# Reading a minibinder's interface with a YdhG-like protein

The target is a YdhG-like domain-containing protein from unclassified Candidatus Saccharibacteria, possibly just one domain of it: MHPLRPKVENIDEYLKLFPSDTQEKLEQIRTLIKESAPDTTETISYAIPCYKLGKKPVIYFAGYEKHVGIYPLPHNIDEAFEKELSSYVAGKGTLKFMLDQPLPIALIKKVILHKYAEAARNT

The starting design is a 66-residue minibinder: SAERERRIRAVARELAGENVGVSLSMLTILIVVNLQEDVTDRQFREVRRIAREVLAEARREWRARQ

The site combines strand residues of the target, including Ile48, Tyr60 and Tyr71, with loops carrying Arg5, Tyr46, Tyr64 and Lys92. The binder lays its second helix across this largely aromatic surface, while its first helix meets Tyr46 and the target's N-terminal segment. All structures and binding effects here are computed, not measured.

## Step 1: Phe44Tyr

Phe44, in the binder's third helix, rests against target Lys92. In silico, Phe44Tyr should not alter affinity. Tyrosine keeps that contact, and its hydroxyl seems to add little. We stay with the starting design.

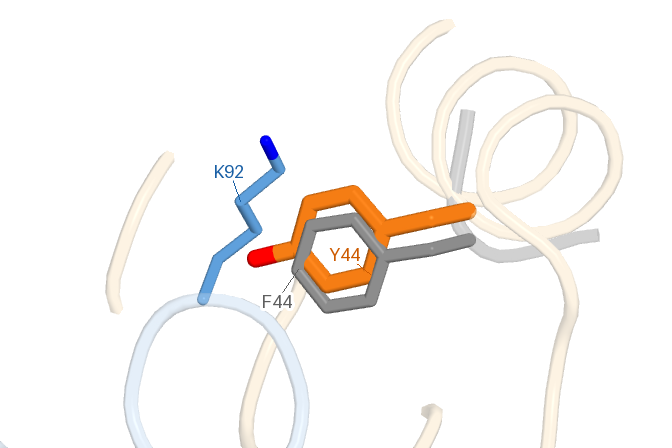
Phe44Tyr beside target Lys92, with the old side chain gray, the new one orange and target residues blue. Dashes in these pictures mark polar contacts in a single prediction; a bond that most other predictions lack is treated as absent in the text.

## Step 2: Glu14Asn

Glu14, in the binder's first helix, lies against target Leu4. For Glu14Asn the computed call is worse, and we drop it. No reliable pose emerges, so I can only suggest that the shorter, neutral side chain sacrifices useful reach or charge.

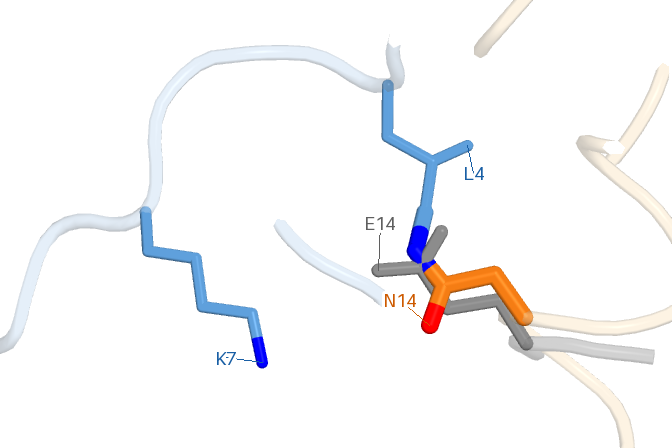
Glu14Asn near target Leu4 and Lys7.

## Step 3: Glu37Leu

Glu37 sits in the loop after the binder's second helix and has no consistent target contact. With Glu37Leu, binding is expected to rise sharply, and this becomes the current lead.

The backbones of binder Leu37 and Val32 now hydrogen-bond to target Tyr64, while some packing on target Leu4 and Arg5 disappears. Since the new bonds use main-chain atoms, leucine probably acts indirectly, perhaps letting the loop settle once the charge is gone.

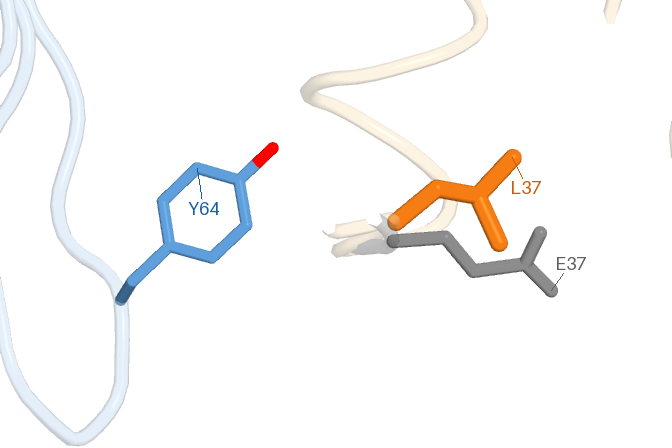
Glu37Leu beside target Tyr64.

## Step 4: Gln36Lys

In the same binder loop, Gln36 lies against target Tyr64 and hydrogen-bonds to the backbone of target Gly63. The Gln36Lys variant is predicted to bind much worse than the current lead and is set aside. Its pose is uncertain; in this background, lysine may be unable to replace the amide's interactions.

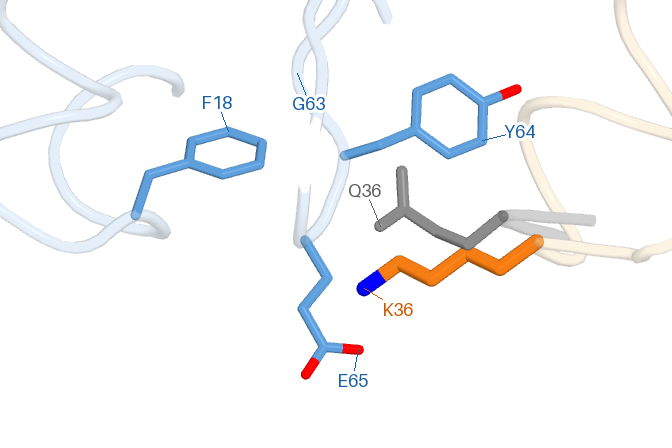
Gln36Lys among target Phe18, Gly63, Tyr64 and Glu65.

## Step 5: Val22Ile and Gln36Gly

Binder Val22, in the loop before the second helix, touches target Tyr46, while Gln36 engages target Gly63 and Tyr64. With Val22Ile and Gln36Gly, the modelled complex is likely far looser, so the current lead stands. There is no dependable pose. Glycine removes a contacting side chain and could loosen the loop, but isoleucine may share the blame.

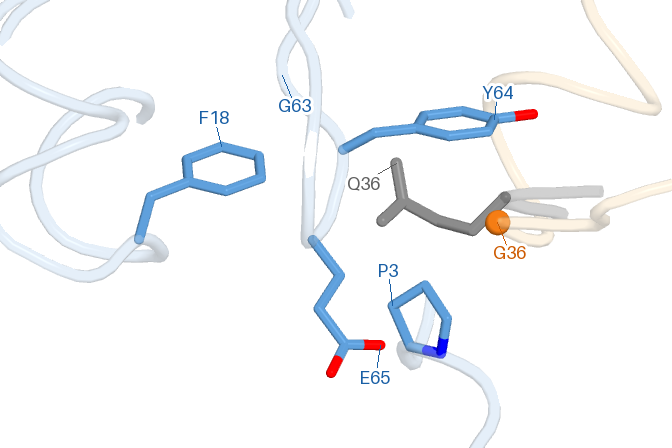
Gln36Gly with target Pro3, Phe18, Gly63, Tyr64 and Glu65.

## Step 6: Ser23Lys

Binder Ser23, also in that earlier loop, makes no lasting contact with the target. My guess from the prediction is that Ser23Lys weakens binding, and we leave it behind. Lysine finds no partner either, and binder Asn19 actually gains a hydrogen bond to target Tyr46, so the contacts don't explain the decline.

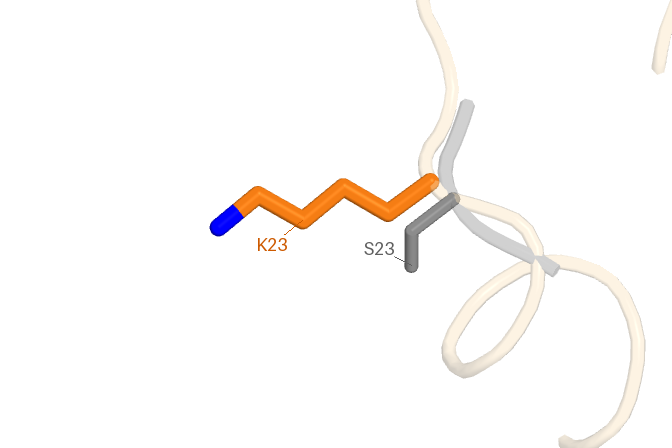
Ser23Lys, with no target residue close enough to draw.

## Step 7: Leu35Ala

Leu35 ends the binder's second helix without steadily touching the target. In silico, Leu35Ala should lower affinity considerably, so it is discarded. Alanine just grazes target Pro3. Binder Asn19 and Val33 gain hydrogen bonds to target Tyr46 and Tyr64, respectively, but Gln36 stops packing against Tyr64. I suspect leucine supports the binder's own structure and positions the following loop.

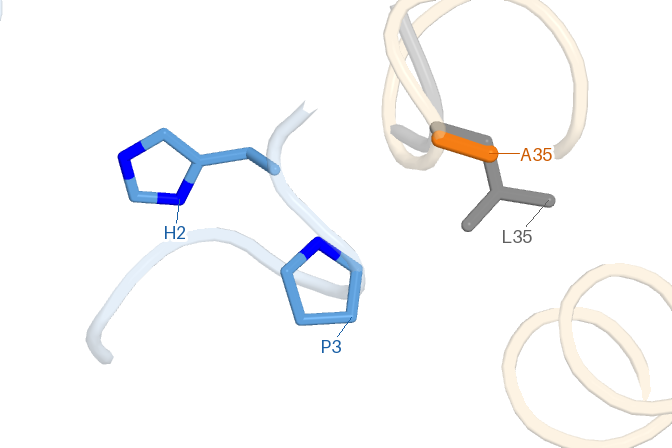
Leu35Ala near target His2 and Pro3.

## Step 8: Leu30Phe and Gln36Lys

Leu30, midway along the binder's second helix, sits on target Tyr46 and Ile48; Gln36 still meets target Gly63 and Tyr64. For Leu30Phe with Gln36Lys the computed call is better, and both enter the current lead.

Phe30 keeps leucine's contacts and reaches target Tyr60, plausibly filling this aromatic patch more completely. Lys36 lies against target Phe18 and Tyr64. Binder Glu18 also picks up target Ser45, and Asn19 hydrogen-bonds to target Tyr46. Gln36Lys alone fared badly, so Phe30 makes the difference when lysine is present. Whether lysine itself helps remains unknown.

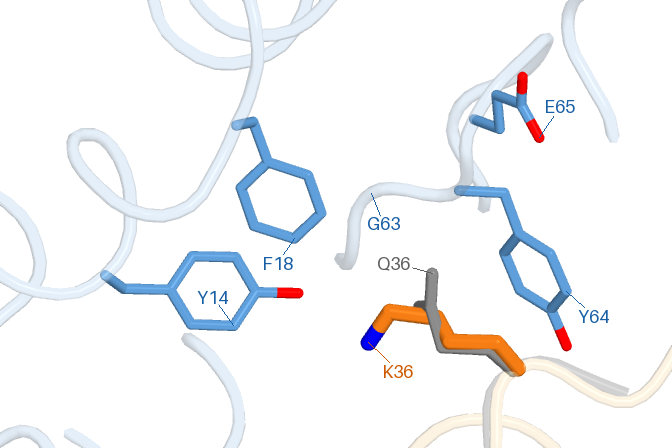
Gln36Lys amid target Tyr14, Phe18, Gly63, Tyr64 and Glu65.

## Step 9: Glu14Gln and Lys36Arg

In the current lead, Glu14 forms a salt bridge with target Arg5, and Lys36 contacts target Phe18 and Tyr64. With Glu14Gln and Lys36Arg, binding is expected to fall steeply, and neither is kept.

Gln14 touches target Leu4 instead, while Arg36 retains Tyr64 but brings its positive charge close to target Arg5. Binder Glu18 also loses its packing on target Ser45. Both mutations seem electrostatically unfavorable around Arg5, though we cannot separate their effects.

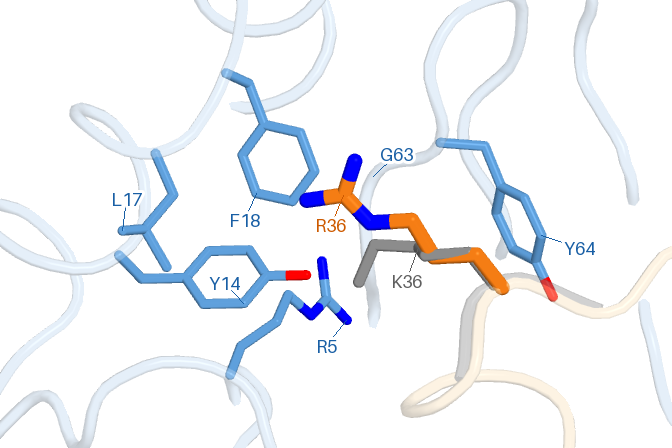
Lys36Arg with target Arg5, Phe18 and Tyr64 among the surrounding residues.

## Step 10: Leu37Phe

Binder Leu37 hydrogen-bonds through its backbone to target Tyr64. The Leu37Phe variant is predicted to bind about as well, and leucine stays. The bond survives, consistent with the main chain mattering more here than the shape of the hydrophobic side chain.

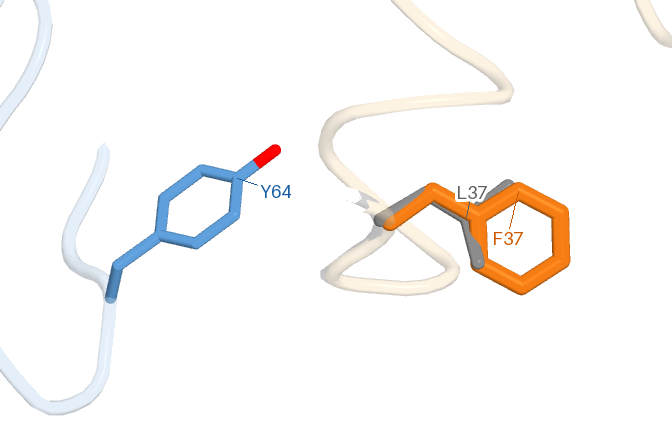
Leu37Phe beside target Tyr64.

## Step 11: Phe44Gln

Binder Phe44 still leans on target Lys92. With Phe44Gln, the modelled complex is likely no different in strength, so the current lead is unchanged. Glutamine hydrogen-bonds to that lysine's backbone, and binder Arg7 gains contact with target His2. A polar contact can apparently stand in for the ring.

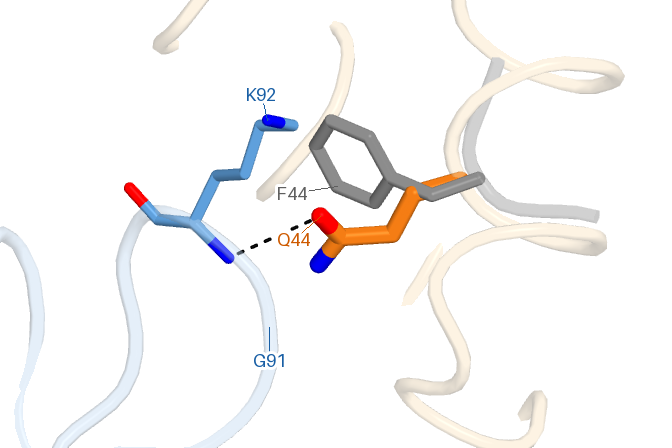
Phe44Gln near target Gly91 and Lys92.

## Step 12: Met26Ile and Asn34Met

On the binder's second helix, Met26 touches target Tyr60 and Pro72, while Asn34 hydrogen-bonds to target Arg5 and the backbone of Tyr46. My reading of the prediction is that Met26Ile with Asn34Met greatly weakens binding, and we drop both. No trustworthy pose results. Methionine cannot reproduce asparagine's hydrogen bonds, and branched isoleucine lacks methionine's flexible reach; either could be responsible.

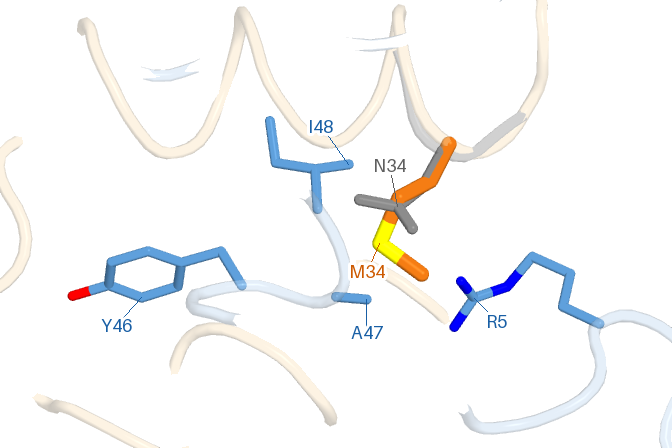
Asn34Met, laid onto the earlier design's pose, with target Arg5, Tyr46, Ala47 and Ile48.

## Step 13: Arg13Glu and Val33Ile

Arg13, in the binder's first helix, has no regular target partner; Val33, in the second, nestles against target Ile48 and Tyr71. In silico, Arg13Glu with Val33Ile should lower affinity substantially, so neither goes forward.

Glu13 stays clear of the target and Ile33 keeps valine's contacts, but binder Val32 and Leu37 lose their backbone bonds to target Tyr64, and Lys36 leaves target Phe18. The extra methyl group may nudge the helix out of place, although the charge reversal could also contribute.

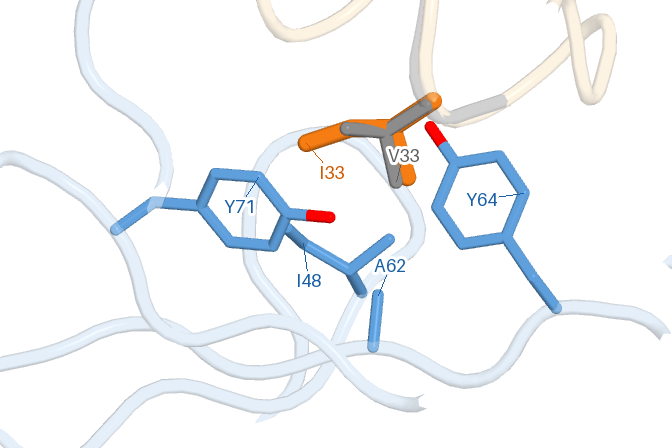
Val33Ile among target Ile48, Ala62, Tyr64 and Tyr71.

## Step 14: Phe30Lys and Phe44His

Binder Phe30 covers target Tyr46, Ile48 and Tyr60, and Phe44 contacts target Lys92. For Phe30Lys with Phe44His the computed call is far worse, and the current lead remains. The pose is unresolved. Given the earlier tolerance at position 44, I suspect the cost of putting a charge into a hydrophobic patch, but neither mutation is tested alone.

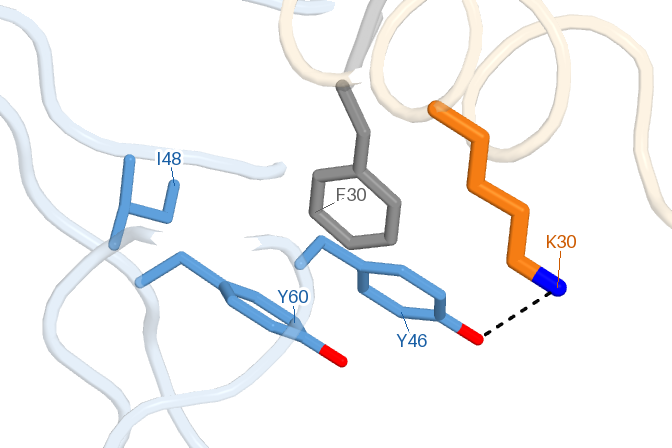
Phe30Lys with target Tyr46, Ile48 and Tyr60.

## Step 15: Val32Leu

Val32, in the binder's second helix, makes a backbone hydrogen bond to target Tyr64. With Val32Leu, binding is expected to rise, and we adopt it into the current lead. The bond persists and nothing new appears, so the contacts don't account for the gain. Leucine favors helices more than valine does and may steady this segment.

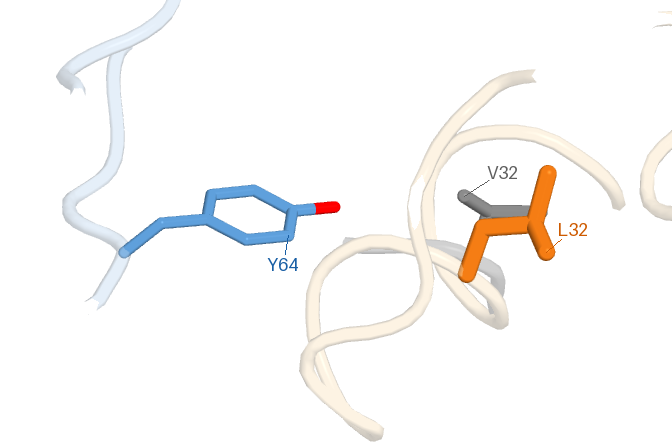
Val32Leu beside target Tyr64.

## Step 16: Met26Ile and Phe30Lys

Binder Met26 now touches target Pro72, while Phe30 sits on target Tyr46, Ile48 and Tyr60. The variant with Met26Ile and Phe30Lys is predicted to bind much worse and is not retained. No convincing pose emerges. Together the mutations probably disrupt the helix's hydrophobic face, but their individual costs are unknown.

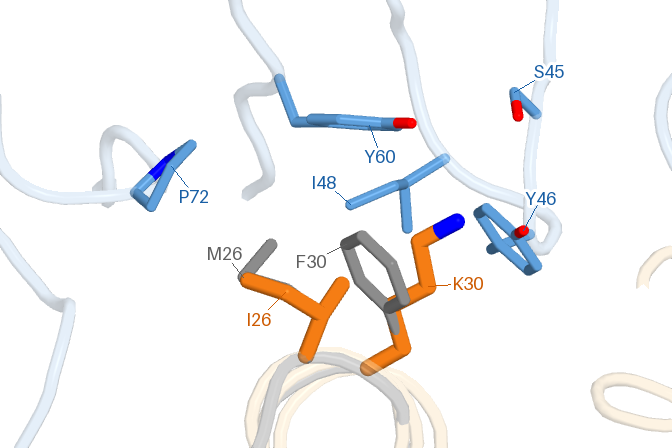
Phe30Lys and Met26Ile, laid onto the earlier design's pose, with target Ser45, Tyr46, Ile48, Tyr60 and Pro72.

## The resulting design

The best design overall carries Leu30Phe, Val32Leu, Gln36Lys and Glu37Leu: SAERERRIRAVARELAGENVGVSLSMLTIFILVNLKLDVTDRQFREVRRIAREVLAEARREWRARQ

It is predicted to bind far better than the starting design, with a confidently modelled interface.

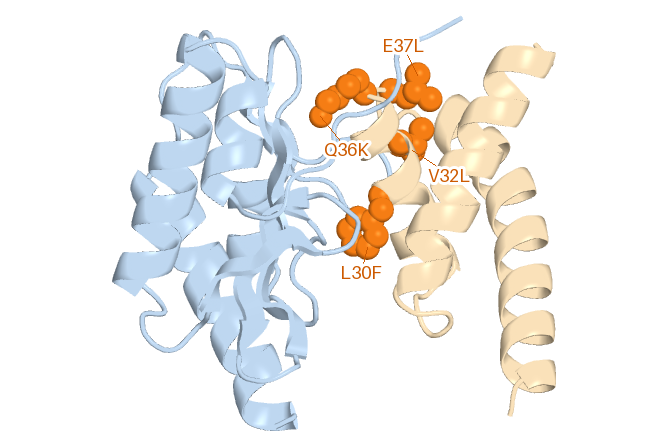
The final complex, with the target pale blue, the binder pale orange and side chains that differ from the start as orange spheres.

## What this target wants

The predictions favor a hydrophobic second helix on the binder: Phe30 against target Tyr46, Ile48 and Tyr60, compact Val33 against target Ile48, Tyr64 and Tyr71, Met26 on target Pro72, and Ile29 on target Tyr71. Target Tyr64 takes backbone hydrogen bonds from binder positions 32 and 37, where leucine is favored and phenylalanine serves equally at 37. Binder Lys36 fits against target Phe18 and Tyr64, but has only been accepted alongside Phe30.

Around this core, the predictions favor polar partners: binder Glu14 and Asn34 for target Arg5, and Glu18 and Asn19 for target Ser45 and Tyr46. Binder position 44 accepts an aromatic ring or an amide.

Avoid asparagine at binder position 14, lysine at 23, alanine at 35 and glutamate at 37. On the weaker evidence of paired mutations, also avoid isoleucine at 26 or 33, lysine at 30, losing the amide at 34, and glycine or arginine at 36.